The target is a thioredoxin family protein from Alphaproteobacteria. The site approached by the nanobody spans helices, strands and loops, combining a hydrophobic helical face with exposed backbone and charged side chains. All structures and binding effects described here are model predictions, not experimental findings.

Target sequence: MARKLTLGVLMLLTSFLANAAGAWAAELLMFDDPNCVWCRRWTAEIGPGYSRSPEGQQAPLRRIQIRDQSKAGVALARPINATPTFVLVEDGQEVGRIAGYAGKDFFYPMLEELLRKLPEPAPLPGPPLRSTMRLP

Starting nanobody: EVQLVESGGGLVQPGGSLRLSCTASGMISSISRMGWYRQAPGNQRELAATILSSGKPLYADSVKGRFTISRDKNTVYLQMNSLKPEDTAVYYCHLVYDNPGGLQDEYWGQGTQVTVSS

Here is the predicted structure of the unmutated complex.
Amino acid sequence: MARKLTLGVLMLLTSFLANAAGAWAAELLMFDDPNCVWCRRWTAEIGPGYSRSPEGQQAPLRRIQIRDQSKAGVALARPINATPTFVLVEDGQEVGRIAGYAGKDFFYPMLEELLRKLPEPAPLPGPPLRSTMRLP
Amino acid sequence: EVQLVESGGGLVQPGGSLRLSCTASGMISSISRMGWYRQAPGNQRELAATILSSGKPLYADSVKGRFTISRDKNTVYLQMNSLKPEDTAVYYCHLVYDNPGGLQDEYWGQGTQVTVSS
């Protein structure tokens, strides 16, 4: 079954204005459950190193039990119905999600792809390239 | 609206092969990843394989070396070799794409049954 998640043009416009307004923090929500085998595996394999990784410094982890998802304080694109589910959040809004954990080779490449969607700093003014080409 | 059309499931003996395909219909501007999750009875849905926008394939540990994912535009394929009874599941196509303006949406197929039994 294909289902469209429509956070499109309206969310873009909101994100644009928010980015212009100032500092923001990203976070990675991990929806878990005490009886979740794959959650325990993530915790053993990724958990100890996550906060020191570049990805973890950019998007600190917050664990939320799946039963408490309504209390996450975040505009989720759709309900969470499986654990683990990882949701990248910026400025209180879902940017994207990673459904499940299939091993360490899977996790960081998918997270890095999500992190590339976060706003970049404005480009720095470059040196005048034509001027350097005209050296005496 | 995006729709996913899956095909290629079926019944096969252990050690056999199947090839799944999934085509995303509609105009999709930028596919972030496309792949397959699976759900066996009594279990939750879990990743089998996905292919990133860069073309990099990612595999669950349980299928590495046996499954090969590939993508041609809006169609993703999963070649499943050396199938085992534990591969029995409903396989769901999964599409993640970037909307205009950079936010992501995702779609799930309706699922195709793969049964590995003698």
């Amino acid at each position: 079954m294909a289902r469209k998640l429509t956070l499109g043009v309206l969310m873009l416009l909101t994100s644009f204005l928010a980015n212009a307004a100032g500092a923001w923090a990203a976070e990675l929500l991990m929806f878990d459950d005490p009886n979740c085998v794959w959650c325990r595996r993530w915790t053993a394999e990724i958990g100890p190193g996550y906060s020191r990784s570049p990805e973890g410094q950019q998007a600190p982890l917050r664990r939320i039990q799946i039963r408490d998802q309504s209390k996450a304080g975040v505009a989720l694109a759709r309900p969470i119905n499986a654990t683990p589910t990882f949701v990248l959040v910026e400025d209180g809004q879902e940017v994207g999600r990673i459904a499940g954990y299939a091993g360490k080779d899977f996790f960081y490449p998918m997270l890095e792809e999500l992190l590339r969607k976060l706003p970049e700093p404005a480009p720095l003014p470059g040196p005048p390239l034509r001027s350097t080409m005209r050296l005496p | 609206e995006v729709q996913l059309v899956e095909s290629g499931g079926g019944l096969v003996q252990p050690g056999g092969s199947l090839r799944l395909s999934c085509t995303a219909s509609g105009m999709i501007s930028s596919i972030s990843r496309m792949g397959w999750y699976r759900q066996a009875p009594g279990n939750q849905r879990e990743l089998a394989a996905t292919i990133l926008s860069s073309g990099k394939p990612l595999y669950a540990d349980s299928v590495k070396g046996r499954f090969t994912i590939s993508r041609d535009k809006n169609t993703v394929y999963l070649q499943m070799n050396s199938l085992k009874p534990e591969d029995t599941a409903v396989y769901y196509c999964h599409l993640v794409y970037d909307n205009p303006g950079g936010l992501q949406d995702e779609y799930w197929g309706q699922g195709t049954q793969v049964t590995v039994s003698s």

Residues are numbered sequentially along each chain, without an antibody numbering scheme. Each mutant carries one nanobody substitution and is compared with the parent sequence, the best design up to that point.

## Leu58 to Asn

Leu58, in CDR2, packs against the target's Phe106, Pro109 and Met110. With Asn in its place, the nanobody is predicted to bind worse. No reliable pose emerges, but a polar amide is probably a poor partner for this hydrophobic patch.

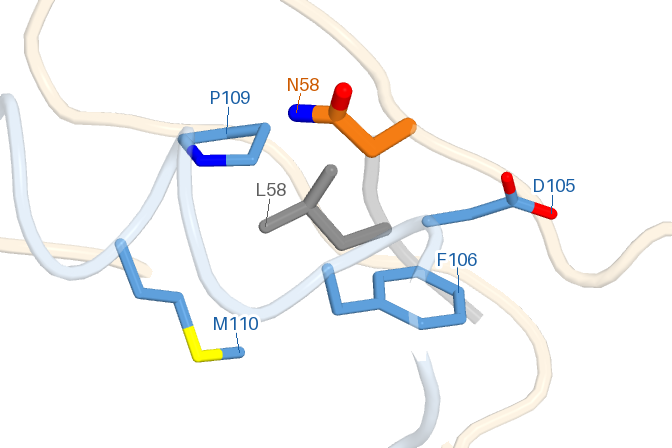
Leu58 to Asn near Phe106, Pro109 and Met110, with the old side chain gray, the new one orange and target residues blue. The close-ups each come from a single predicted structure, whose polar contacts are dashed; the text follows the consensus of the predictions, so the two can differ.

## Ser53 to Lys

Ser53 of CDR2 hydrogen-bonds to the target's Glu113. The Lys mutant ranks about level with the parent, which is retained. Lysine only brushes Glu113, forming no salt bridge despite the opposite charges, and the binder's Leu58 loses contact with target Met110. The serine's hydrogen bond appears dispensable.

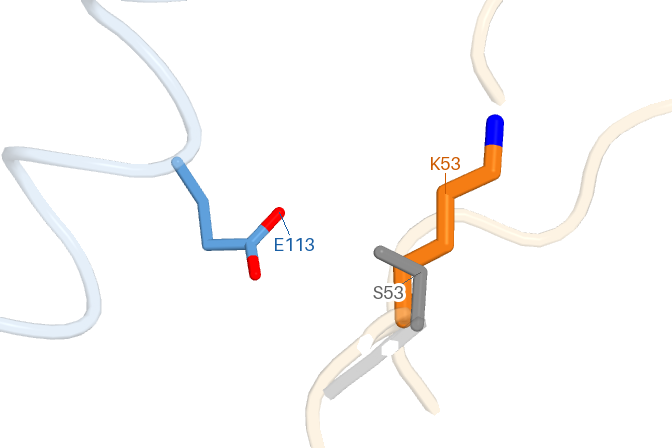
Ser53 to Lys beside the target's Glu113.

## Leu103 to Ile

Leu103, in CDR3, has no consistent contact with the target. Its isomer Ile is predicted to bind better, and this mutant becomes the parent sequence. Ile103 grazes the target's Gln93, Glu94 and Val95, while the binder's Asp105 gains a salt bridge to target Arg78, although Leu58 slips off target Met110. Branching nearer the backbone may help position the loop.

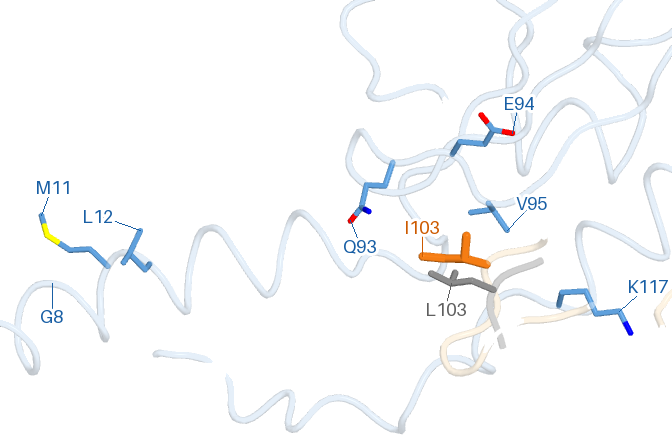
Leu103 to Ile, with target residues including Gln93, Glu94 and Val95.

## Glu106 to Val

Glu106 of CDR3 lies against the target's Arg78 and Arg97 and forms a salt bridge with the former. The Val mutant is expected to be a weaker binder. Valine scarcely reaches Arg78, and the binder's Gln104 trades a backbone hydrogen bond with target Val95 for one with Arg78. A short, neutral side chain presumably cannot replace a carboxylate beside two arginines.

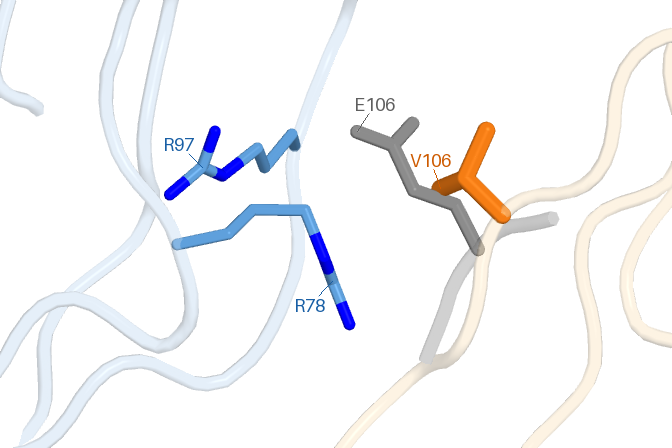
Glu106 to Val near the target's Arg78 and Arg97.

## Tyr97 to His

The binder's Tyr97, in CDR3, makes no lasting target contact. Substituting His leaves the ranking essentially unchanged, and the parent stays. Histidine also remains clear of the target. Contacts gained elsewhere, including that of binder Leu58 with target Met110, may offset losses such as the salt bridge from binder Asp105 to target Arg78.

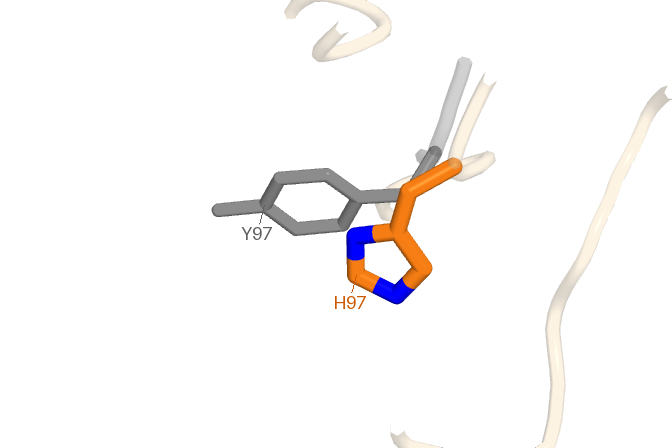
Tyr97 to His, with no target residue close enough to be drawn.

## Leu52 to Arg

Leu52 of CDR2 rests on the target's Pro109 and Glu113. Arg here ranks lower. It barely meets either residue, and neighboring Ser53 loses its hydrogen bonds to Glu113. The nearby negative charge apparently does not compensate for giving up nonpolar packing.

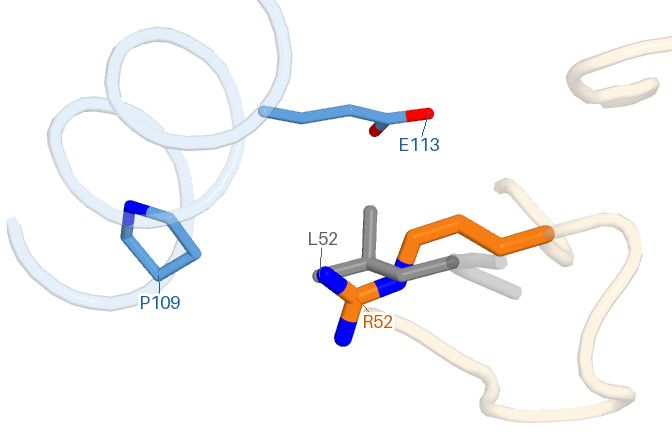
Leu52 to Arg near the target's Pro109 and Glu113.

## Leu52 to Trp

The same leucine, in contact with target Pro109 and Glu113, now changes to Trp. This mutant is predicted to bind far better and takes over as the parent sequence. The indole packs on the target's Pro109 and Met110, probably covering more of the hydrophobic face.

Other contacts rearrange. The binder's Arg33 exchanges its hydrogen bond to the backbone of target Arg97 for a salt bridge with Glu113, which Ser53 releases. Framework Gln44 gains packing on target Cys36 and a hydrogen bond to the backbone of Val37.

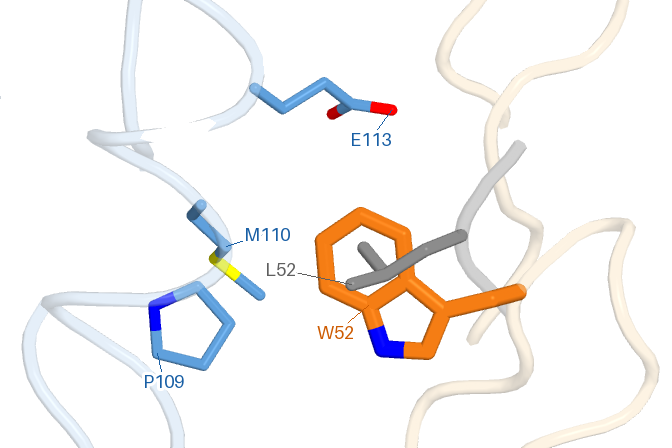
Leu52 to Trp beside the target's Pro109, Met110 and Glu113.

## Asp98 to Ile

Asp98, in CDR3, forms a salt bridge with the target's Lys117. Replacing it with Ile gives a mutant expected to be a much weaker binder. Its placement is uncertain, but the lysine's loss of a charged partner is a plausible contributor.

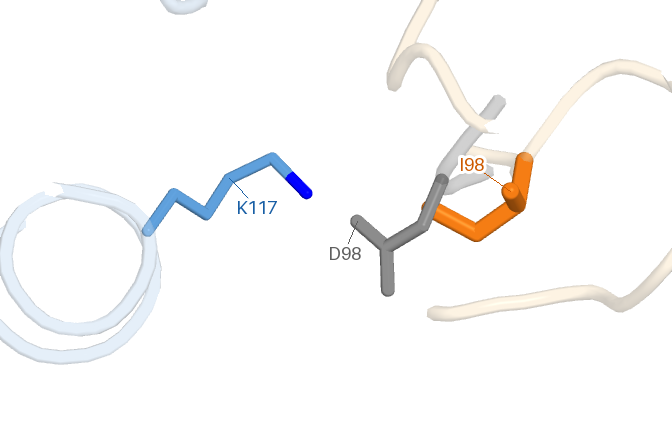
Asp98 to Ile, laid onto the parent's pose, near the target's Lys117.

## Trp52 to Val

The binder's Trp52 covers target Pro109 and Met110. With Val there, the design ranks far lower and has no dependable pose. Hydrophobic character alone seems insufficient, since valine is probably too small to span the patch.

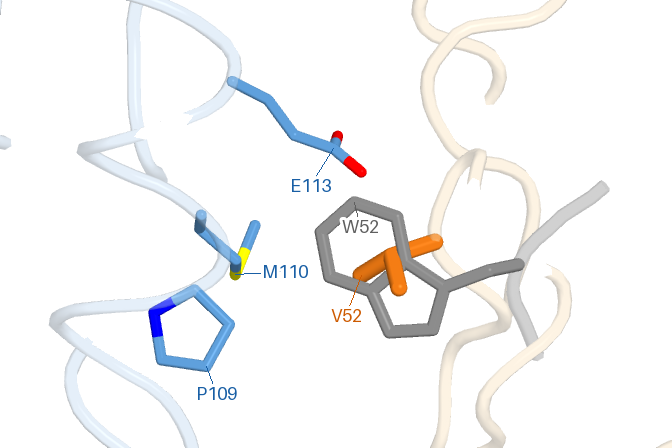
Trp52 to Val near the target's Pro109, Met110 and Glu113.

## Asp105 to Glu

The binder's Asp105, in CDR3, pairs with target Arg78 through a salt bridge. Although Glu preserves the charge, it is predicted to bind much worse. Glu105 finds no steady partner, and framework Gln44 loses contacts with target Cys36, Val37 and Trp38, even as binder Glu106 gains a salt bridge to target Arg97. The extra methylene likely misplaces the carboxylate.

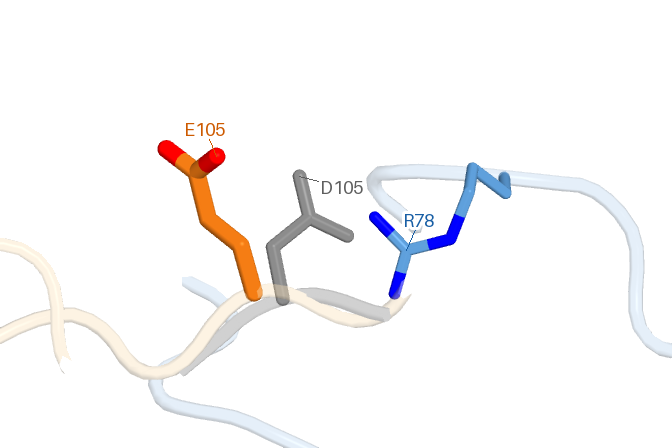
Asp105 to Glu beside the target's Arg78.

## Leu58 to Pro

In the current parent, Leu58 packs on the target's Phe106. The Pro mutant ranks lower. Proline keeps that contact, but framework Tyr37 loses its packing and backbone hydrogen bond with target Ala99, and binder Asp61 approaches the like charge of target Asp105. Proline's constrained backbone may disturb the fit more than a few new polar contacts can repay.

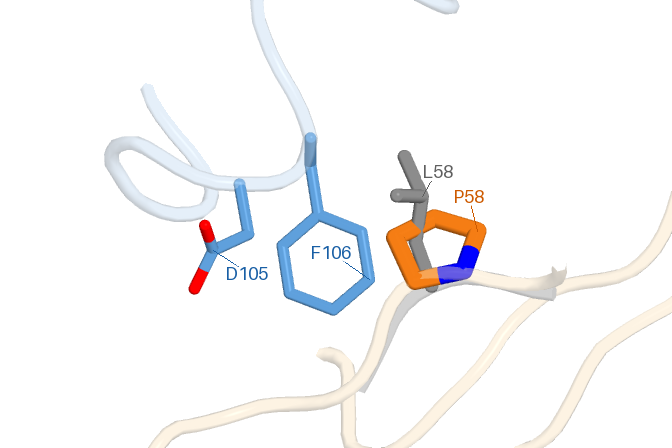
Leu58 to Pro near the target's Asp105 and Phe106, with the parent laid onto the mutant's pose.

## Ser32 to His

Ser32 of CDR1 donates a hydrogen bond to the target's Glu113. A much weaker binder is expected with His. No trustworthy pose is available to explain this, though the ring may be too bulky for a spot that suits a small hydroxyl.

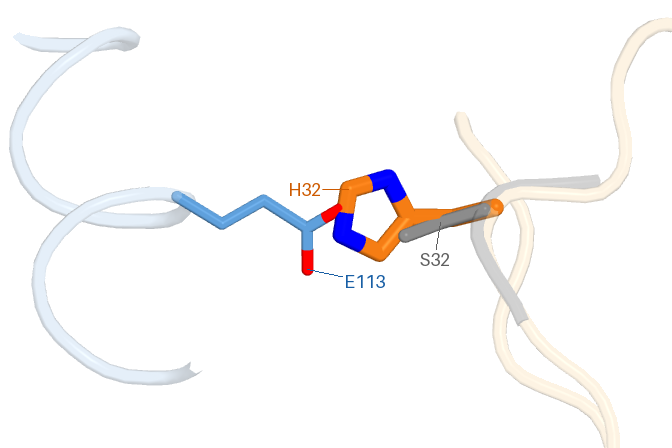
Ser32 to His, laid onto the parent's pose, near the target's Glu113.

## Glu106 to Met

The binder's Glu106 retains its salt bridge to target Arg78 and its packing on Arg97. Met is predicted to bind far worse, and the complex cannot be placed with confidence. Methionine offers the length that valine lacks, so the two results together suggest that the negative charge matters.

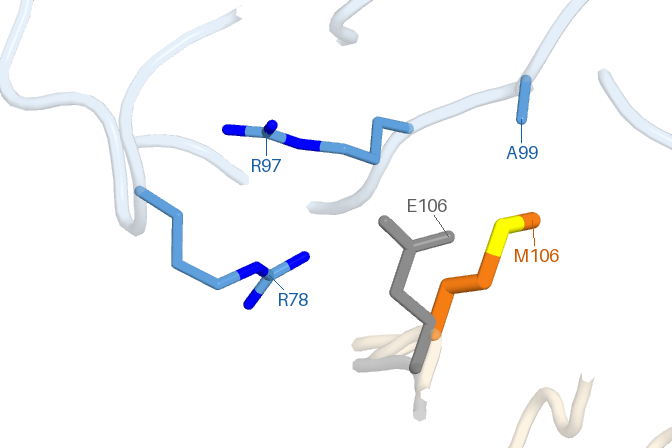
Glu106 to Met, laid onto the parent's pose, near the target's Arg78, Arg97 and Ala99.

## Ile103 to Gln

Ile103 of CDR3 only skims the target's Glu94 and Val95. The Gln mutant is expected to be a stronger binder and is carried forward as the parent sequence. Glutamine packs against Val95. Its longer, flexible side chain may settle on this strand more readily than leucine or isoleucine, with an amide that tolerates exposure to water.

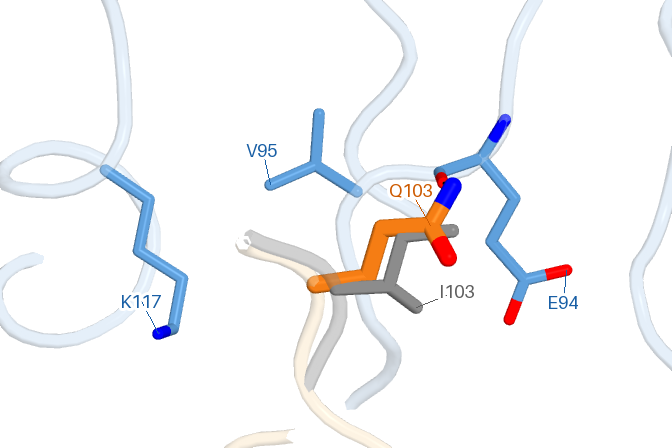
Ile103 to Gln near the target's Glu94, Val95 and Lys117.

## Asp98 to Glu

The binder's Asp98 still forms its salt bridge with target Lys117. Lengthening it to Glu makes the design rank much lower. The bridge survives, yet framework Gln44 loses contacts with target Cys36, Val37 and Trp38. Local contacts do not explain the drop, although accommodating the longer acid may unsettle the wider interface.

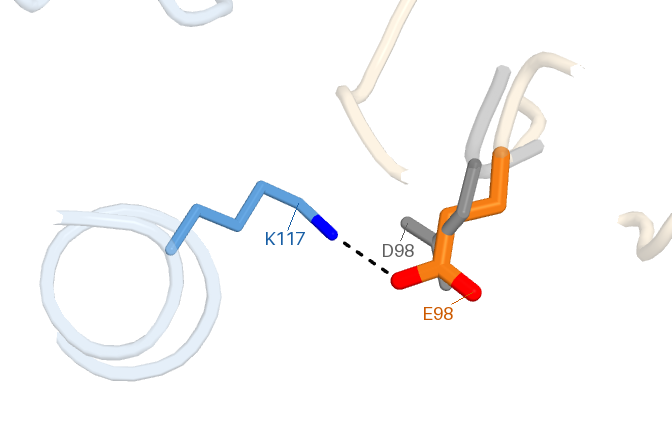
Asp98 to Glu beside the target's Lys117.

## Leu58 to Asp

Leu58 here packs against the target's Asp105 and Phe106. With Asp, the nanobody is predicted to bind far worse. The pose shifts, Asp58 makes no stable target contact, and framework Glu46 loses a hydrogen bond to target Trp38. A carboxylate probably suits neither the aromatic ring nor the neighboring acid.

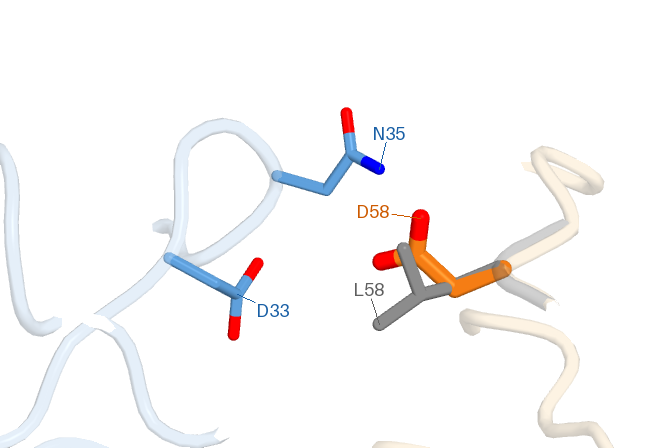
Leu58 to Asp, with the parent laid onto the mutant's pose and the target's Asp33 and Asn35 drawn.

## The resulting design

The best design carries Leu52 to Trp and Leu103 to Gln, the latter by way of Ile. It ranks far above the starting nanobody, and its interface is predicted with confidence.

Final nanobody: EVQLVESGGGLVQPGGSLRLSCTASGMISSISRMGWYRQAPGNQRELAATIWSSGKPLYADSVKGRFTISRDKNTVYLQMNSLKPEDTAVYYCHLVYDNPGGQQDEYWGQGTQVTVSS

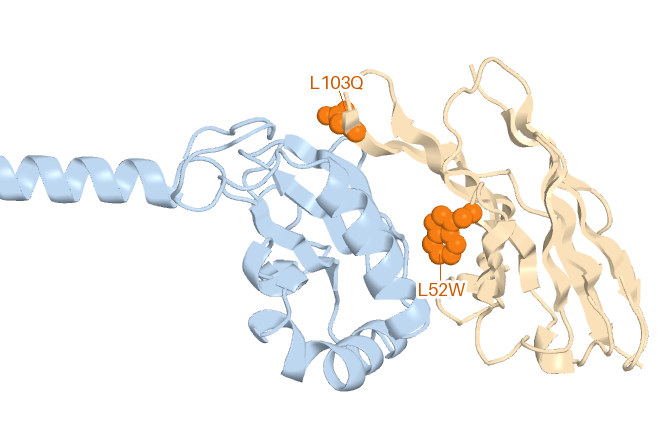
The final complex, with the target pale blue, the nanobody pale orange and side chains that differ from the start as orange spheres.

## What the predictions favor

On the target's hydrophobic face of Phe106, Pro109 and Met110, the predictions favor a large aromatic at binder position 52 and leucine at 58. Around this patch they favor precisely placed polar groups: binder Asp98 opposite target Lys117, binder Asp105 and Glu106 opposite Arg78, and the small Ser32 opposite Glu113. Glutamine is the best residue tried at binder position 103, against target Val95, while positions 53 and 97 each tolerate the one substitution tried.

The binder's Arg33 and framework residues, including Tyr37, Gln44, Leu47 and Asp61, also contribute contacts, but their preferences are untested. The predictions argue against a small or charged residue at 52, a polar residue or proline at 58, added bulk at 32, and neutralizing the acid at 98 or 106. Even lengthening Asp98 or Asp105 to Glu is disfavored, suggesting that this target needs the right reach as well as the right charge.